The target is a Peptidase S24/S26A/S26B/S26C domain-containing protein with the sequence: MSDLDTPQEIFNTNCSTNSEPFALQNLGKYMIPEFSENCIVIIDPSMKIHNHAYTVVRYDMEIYFRQYIERGSRKFLICLNTQYDDIELKGEFTVVGCVIQQKQRKQKPLHYYHLNTSTKEMSFSASGTLKNNKEKQL

The starting design is an 85-residue minibinder: ELEIRFRYDEELGGLVVRIRFRRGNGEYRFAMLFPFKDKELEAELREIFGKEVKEVMEENDDPDEILVEVFDLFRSFLEEYFKRR

Predicted starting complex, target first:
């Protein structure tokens, strides 16, 4: 109750960190089997897009949760579920962010980015992994 | 101990719901994006969220489970909302 009158602090935190991670629910079957229908994905807007990244992209006035794939100079939004068609990005698109975690009911979160604390190298894994004690996960 | 804020974000193309709550000695904050261009949806979500989200928090100790349950509430509501349209 004491924080009901701190909208500016909340707004400033949200505005000053517009790159703050946020959650999105996967409502379709486009990304099975890696992302179950209704799972929650955590999006990091500050993560730079890269080949094979799981991304949220705005294209043609629509928002897509897909895998981003580069084939030469051509760019695609790929459905992991092969029953659905891929989309070739032809023209302007906006990367909202990359998926760094997946969450499901009664399961520990899965992580897609791992920082080696010794080498400071960030690595991406297309198969989500559980948190472990030897690496930091995003 | 629970704050919920709604704002349509044109850059993200959707309704952003920000939740802040306290559990134990920690404070948890997260944002959810609902990529819908139906701004009237915000008013209906405000009416439902306060009561039902509070119940979810009272029944769960794990912030990850709270997030999942809140999205389940949203999904159920959205399915009914779009059936009526």
């Amino acid at each position: 109750m004491s924080d009901l009158d701190t909208p500016q602090e909340i707004f400033n935190t949200n505005c000053s960190t517009n790159s703050e991670p946020f959650a999105l629910q996967n409502l379709g079957k486009y990304m099975i089997p890696e992302f179950s229908e209704n799972c929650i994905v955590i999006i990091d807007p500050s993560m730079k897009i890269h080949n094979h990244a799981y991304t949220v992209v705005r294209y043609d006035m629509e928002i897509y949760f897909r895998q981003y794939i580069e084939r030469g100079s051509r760019k695609f939004l790929i459905c992991l579920n092969t029953q659905y068609d891929d989309i070739e990005l032809k023209g302007e698109f906006t990367v909202v962010g990359c998926v760094i975690q997946q969450k499901q009911r009664k399961q520990k979160p899965l992580h897609y980015y791992h920082l080696n604390t010794s080498t400071k190298e960030m690595s991406f894994s297309a198969s989500g992994t559980l948190k472990n004690n030897k690496e930091k996960q995003l | 101990e629970l704050e919920i804020r709604f704002r349509y974000d044109e850059e993200l193309g959707g309704l952003v719901v920000r939740i802040r709550f306290r559990r134990g000695n920690g404070e948890y904050r997260f944002a959810m994006l609902f990529p819908f261009k139906d701004k009237e949806l915000e008013a209906e979500l405000r009416e439902i969220f306060g009561k039902e989200v509070k119940e979810v928090m009272e029944e769960n100790d794990d912030p990850d489970e709270i997030l999942v349950e809140v999205f389940d509430l949203f999904r159920s509501f959205l399915e009914e909302y779009f059936k009526r349209r």

The site spans several target strands and nearby loops. The binder's third strand pairs with the backbone of target A23 through A31 and L33, both of which rest on target F22. In the binder's second helix, L67 and F71 cover target A23 and I40, while D64, E69 and D72 form salt bridges with target K103 or R105. Binder L12 reaches from a loop to target V96.

All structures and changes in binding are computed, not measured. Each variant is compared with the parent sequence, meaning the best design up to that point.

## Variant 1: F71→W

With F71→W in place, the binder is predicted to underperform the parent sequence. Binder F71, in the second helix, lies against target A23, L24, Q25 and I40. The variant cannot be placed reliably on the target, so its contacts are unknown, but the larger indole may fit this surface poorly.

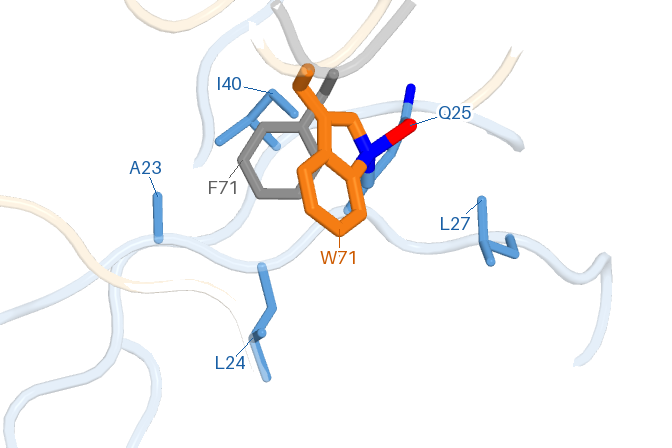
F71→W, with the old side chain in gray, the new one in orange, and target A23, L24, Q25, L27 and I40 in blue. These views use one predicted model apiece and draw its polar contacts as dashes; the discussion ignores those that don't recur across predictions.

## Variant 2: E3→L, E65→R, F71→H

The expected effect of E3→L, E65→R and F71→H on affinity is detrimental. In the parent sequence, first-strand E3 has no lasting target contact, while helical E65 hydrogen-bonds to the backbone of target K106. No dependable pose emerges for the variant. A polar histidine on target I40 or an arginine near target R105 could be unfavorable, but the effects cannot be separated.

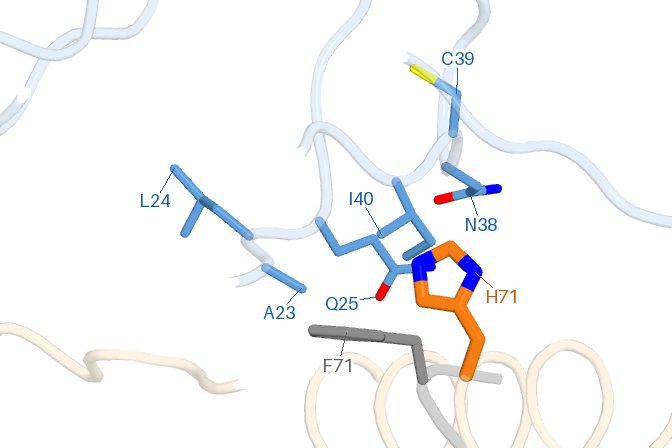
F71→H overlaid on the parent pose, with target A23, L24, Q25 and I40.

## Variant 3: A31→F, K37→Q, R75→N

With A31→F, K37→Q and R75→N, the binder ranks alongside the parent sequence in predicted binding. In a shifted pose, binder F31 touches target E9, F11 and F22 but lacks the backbone hydrogen bond to target A23. Helix position 75 trades packing on target N38 for a hydrogen bond to target Q25, and loop position 37 stays unengaged. Gains and losses may cancel.

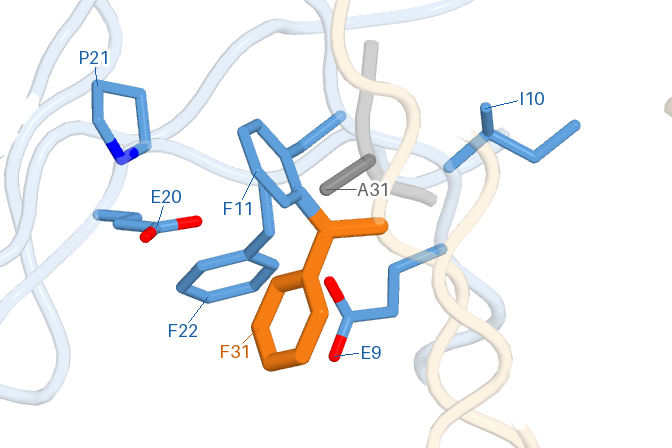
A31→F among target E9, F11, E20 and F22.

## Variant 4: R5→K, R20→H, E27→N

As modelled, R5→K, R20→H and E27→N make the design bind no differently. Of these three strand residues, only R5 grazes the target, at I10. The pose moves, but none of the replacements holds a contact, consistent with positions outside the main interface.

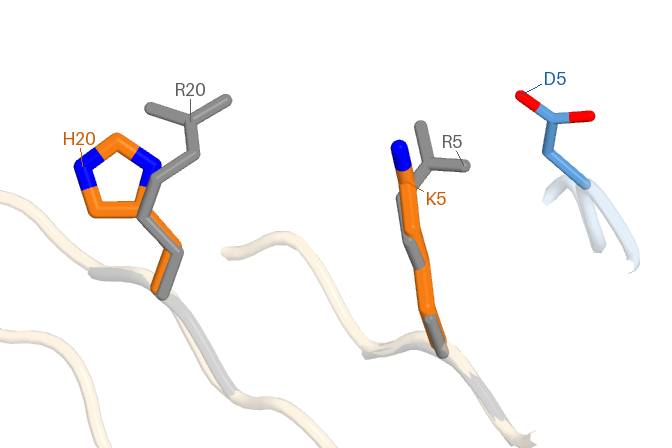
R5→K and R20→H with target D5, the parent binder overlaid on the new pose.

## Variant 5: E3→I

E3→I is predicted to be neutral. Although the pose shifts, neither side chain engages the target from this first-strand position, so exchanging a charge for a hydrophobic group probably matters little here.

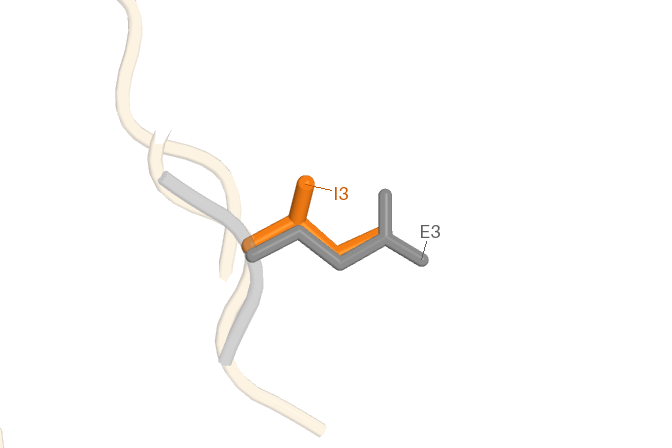
E3→I, with the parent binder overlaid on the new pose and no target residue near enough to draw.

## Variant 6: R29→I

For the R29→I variant, computed binding persists unchanged. Binder R29, in the third strand, only brushes target T13, whereas isoleucine packs against it in an adjusted pose. This peripheral contact seems to add little, and the starting design remains the parent sequence.

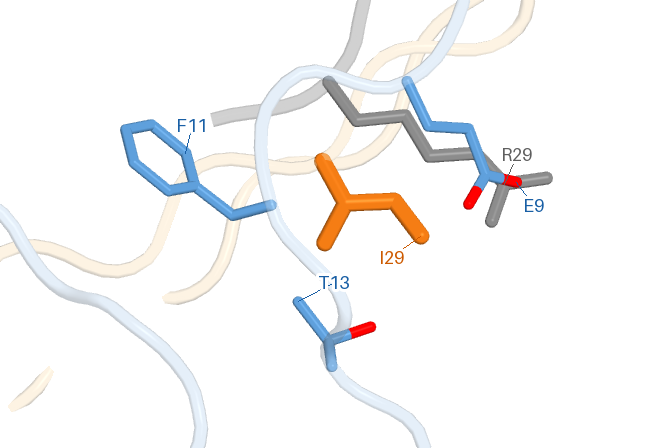
R29→I beside target E9, F11 and T13.

## Variant 7: L12→M, R20→K, M32→H

With L12→M, R20→K and M32→H in place, the binder is expected to underperform the parent sequence. Beforehand, binder L12 rests on target V96, M32 skims target A23, and R20 has no stable partner on the target. The variant's placement is uncertain. A more flexible side chain at 12 or a polar one within the pairing strand at 32 might be responsible.

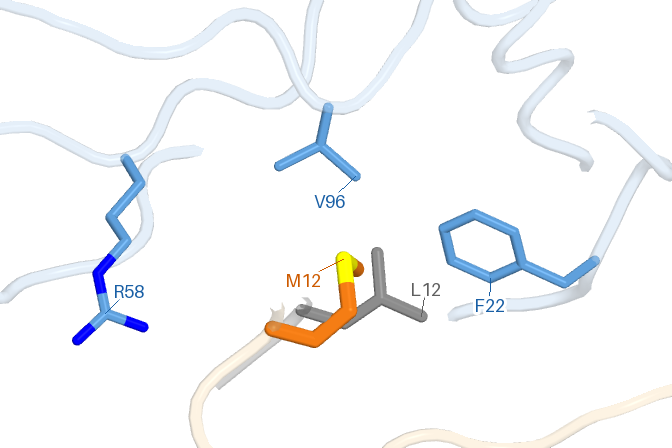
L12→M overlaid on the parent pose, with target F22, R58 and V96.

## Variant 8: G13→L

The predicted effect of G13→L on affinity is strongly beneficial. Binder G13, at the start of the second strand, scarcely reaches target R58 and I63. The pose shifts, and leucine packs against both and against target M61. It probably buries a surface that glycine leaves open, formed by the two hydrophobic residues and the aliphatic stem of the arginine. L13 is carried forward.

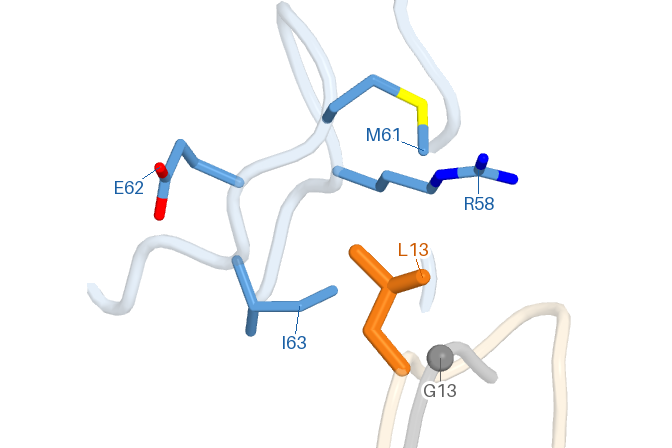
G13→L with target R58, M61, E62 and I63.

## Variant 9: L33→A

With L33→A, the binder ranks below the parent sequence in modelled binding. Alanine keeps the third strand's backbone bond to target A23 and its contact with target F22, but no longer reaches target L24. Binder L67 also loses target I40, while binder L12 gains target F22. Strand pairing alone appears unable to replace the leucine's hydrophobic cover.

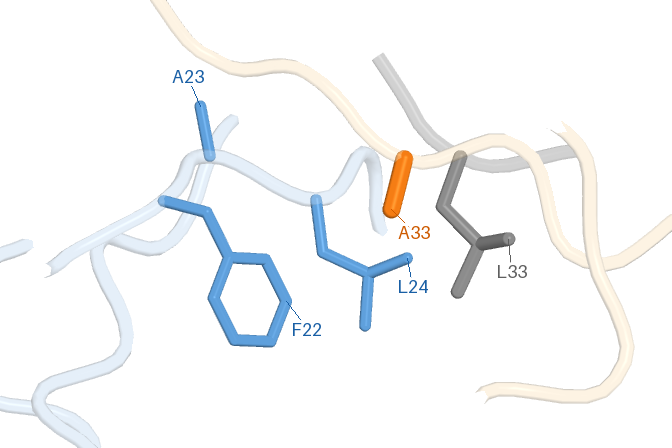
L33→A next to target F22, A23 and L24.

## Variant 10: L12→A, L33→G, L67→S

Together, L12→A, L33→G and L67→S are predicted to make the design bind far worse. The leucines contact target V96 from the loop, target F22 and L24 from the third strand, and target A23 and I40 from the second helix, respectively. Without them, no credible pose is found. Lost hydrophobic packing is a plausible cause, and glycine may also loosen the strand, though no substitution can be singled out.

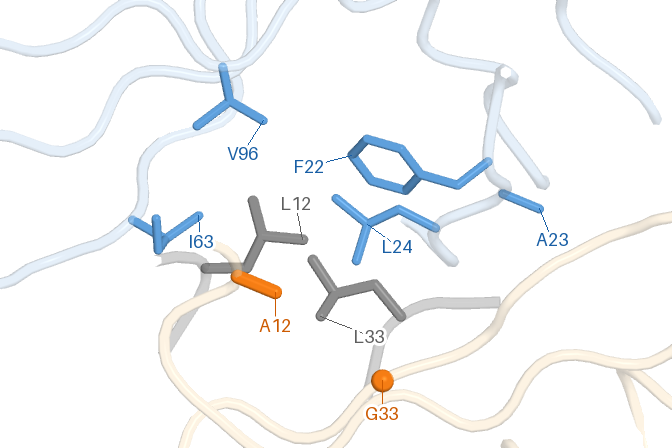
L33→G and L12→A overlaid on the parent pose, with target F22, A23, L24 and V96.

## Variant 11: V68→F

V68→F is a predicted improvement. In the parent sequence, helical V68 contacts only target R105, whereas phenylalanine spans target I40, K103, Q104 and R105. The ring plausibly suits the isoleucine and the long aliphatic portions of the polar residues. As the pose adjusts, binder K37 and E65 gain salt bridges to target E62 and R105, respectively. Binder D64 stops packing against target K103, and binder E65 releases the backbone of target K106. F68 joins L13 in the parent sequence.

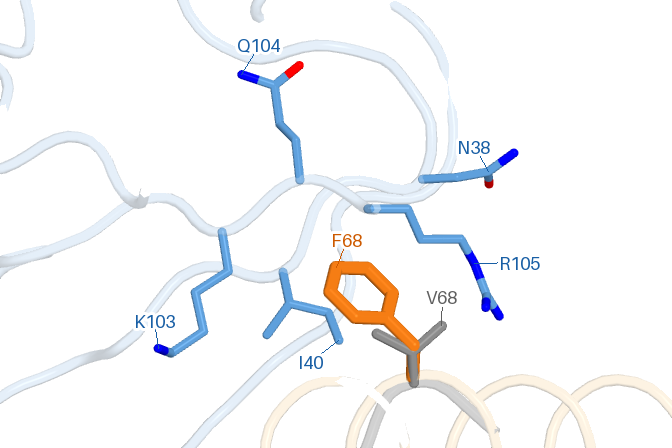
V68→F with target I40, K103, Q104 and R105, the parent binder overlaid on the new pose.

## Variant 12: A31→K, G50→Q, R75→N

For the variant with A31→K, G50→Q and R75→N, computed binding improves. Binder K31 retains the contacts with target F22 and A23 and adds packing and a salt bridge with target E20. Binder N75 keeps the hydrogen bond to target Q25 that R75 makes in the parent sequence, and also meets target L27. In the shifted pose, binder D72 bonds to target Q25 too, while first-helix position 50 stays unengaged. Both the new charge pair and the added hydrogen bonding may contribute. All three substitutions are carried forward.

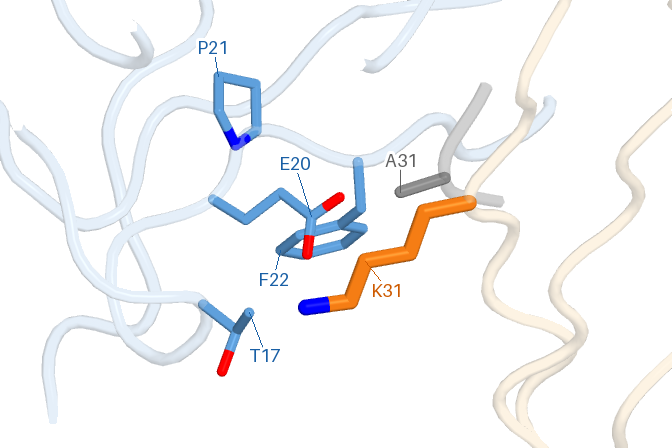
A31→K with target T17, E20, P21 and F22.

## Variant 13: K31→Y

With K31→Y in place, the binder is predicted to fall short of the parent sequence. Tyrosine still lies against target E20 and F22 and pairs with the backbone of target A23, but cannot form the salt bridge. The pose moves, and binder D72 loses its hydrogen bond to target Q25. This suggests that positive charge serves position 31 better than aromatic bulk.

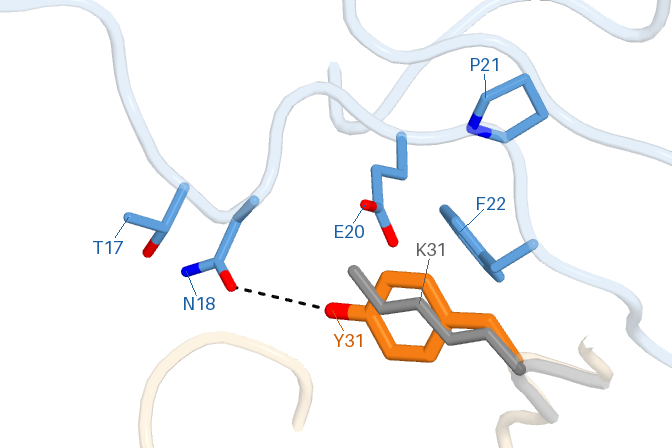
K31→Y with target T17, N18, E20 and F22.

## Variant 14: D72→F

No effect on affinity is expected from D72→F. Binder D72, in the second helix, has a hydrogen bond to target Q25 and a salt bridge to target R105, whereas phenylalanine merely grazes that glutamine. The contacts do not explain why the loss is tolerated. The parent sequence keeps D72.

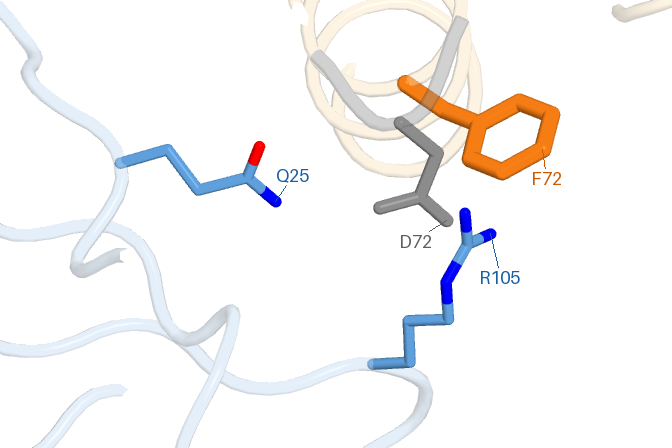
D72→F near target Q25 and R105.

## Variant 15: L12→F, E65→I, F68→W

The combination of L12→F, E65→I and F68→W is a large predicted setback. It enlarges the loop residue resting on target V96, removes a salt bridge to target R105, and expands the ring lying against target I40 and K103 to R105. The variant has no trustworthy pose, so crowding and lost charge pairing are only possible explanations.

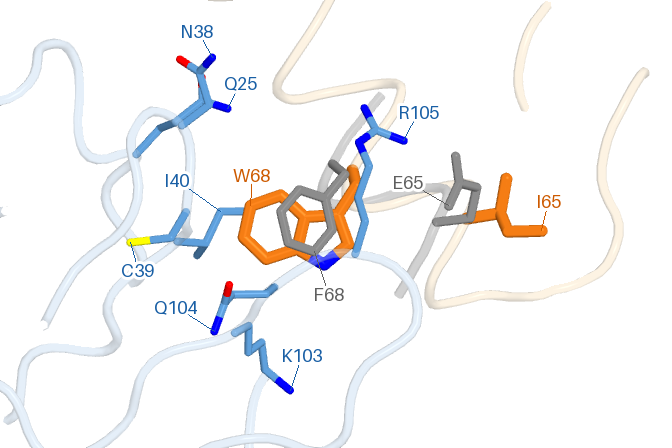
F68→W and E65→I overlaid on the parent pose, with target I40, K103, Q104 and R105.

## Variant 16: L13→R, F30→W, M32→W

For the variant with L13→R, F30→W and M32→W, modelled binding deteriorates sharply. Binder L13 sits against target R58, M61, E62 and I63, but arginine holds none of these contacts, and the binder adopts a different pose. In its third strand, W30 gains a glancing contact with target A23 while position 32 loses one. A charged side chain may suit the leucine's patch poorly, although the two bulky tryptophans could also disturb the strand.

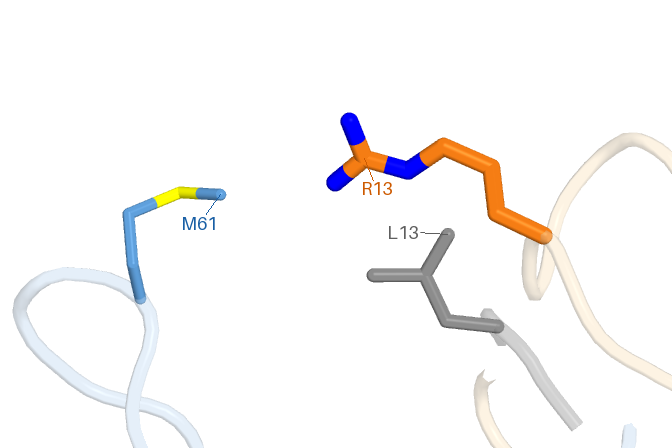
L13→R with target M61, the parent binder overlaid on the new pose.

## The resulting design and the target's preferences

The best design is variant 12, which carries G13→L, A31→K, G50→Q, V68→F and R75→N. It is predicted to bind far better than the starting design, through a confidently modelled interface.

Its sequence is: ELEIRFRYDEELLGLVVRIRFRRGNGEYRFKMLFPFKDKELEAELREIFQKEVKEVMEENDDPDEILFEVFDLFNSFLEEYFKRR

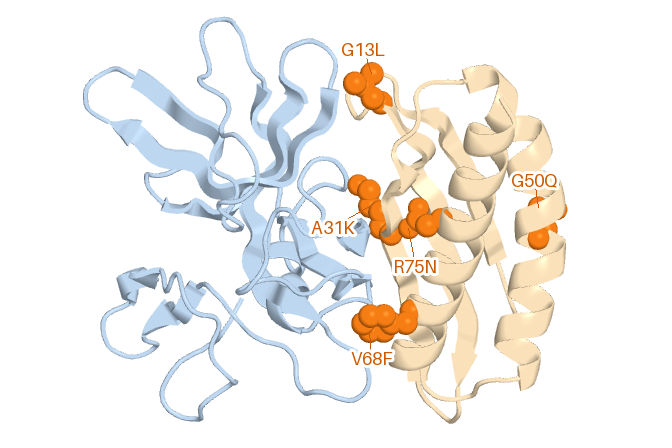
The whole complex, with the target in pale blue, the binder in pale orange, and side chains that differ from the start as orange spheres.

The predictions favor a binder strand paired with the backbone of target A23 and surrounded by hydrophobic packing. Single substitutions support leucine at binder position 13 against target R58, M61 and I63, and leucine at 33 against target F22 and L24. They also support phenylalanine at 68 and 71, both over target I40. Binder L12 and L67 extend this packing, though they are altered only in combination with other positions.

Around this core, the favored design matches the target's charges. Binder K31 and R18 pair with target E20, binder K37 with target E62, and the acidic residues of the second helix with target K103 and R105. Binder N75 hydrogen-bonds to target Q25, but its own contribution is not isolated. Not every polar contact is needed, since D72 can be replaced without predicted cost.

The predictions disfavor tryptophan or histidine at binder position 71, alanine at 33, and tyrosine in place of K31. They also disfavor combinations that shorten the interface leucines, enlarge positions 12 and 68 while removing E65, or put arginine at 13 along with tryptophans in the pairing strand. Overall, they favor nonpolar side chains large enough to cover each patch without crowding it, bordered by complementary charges.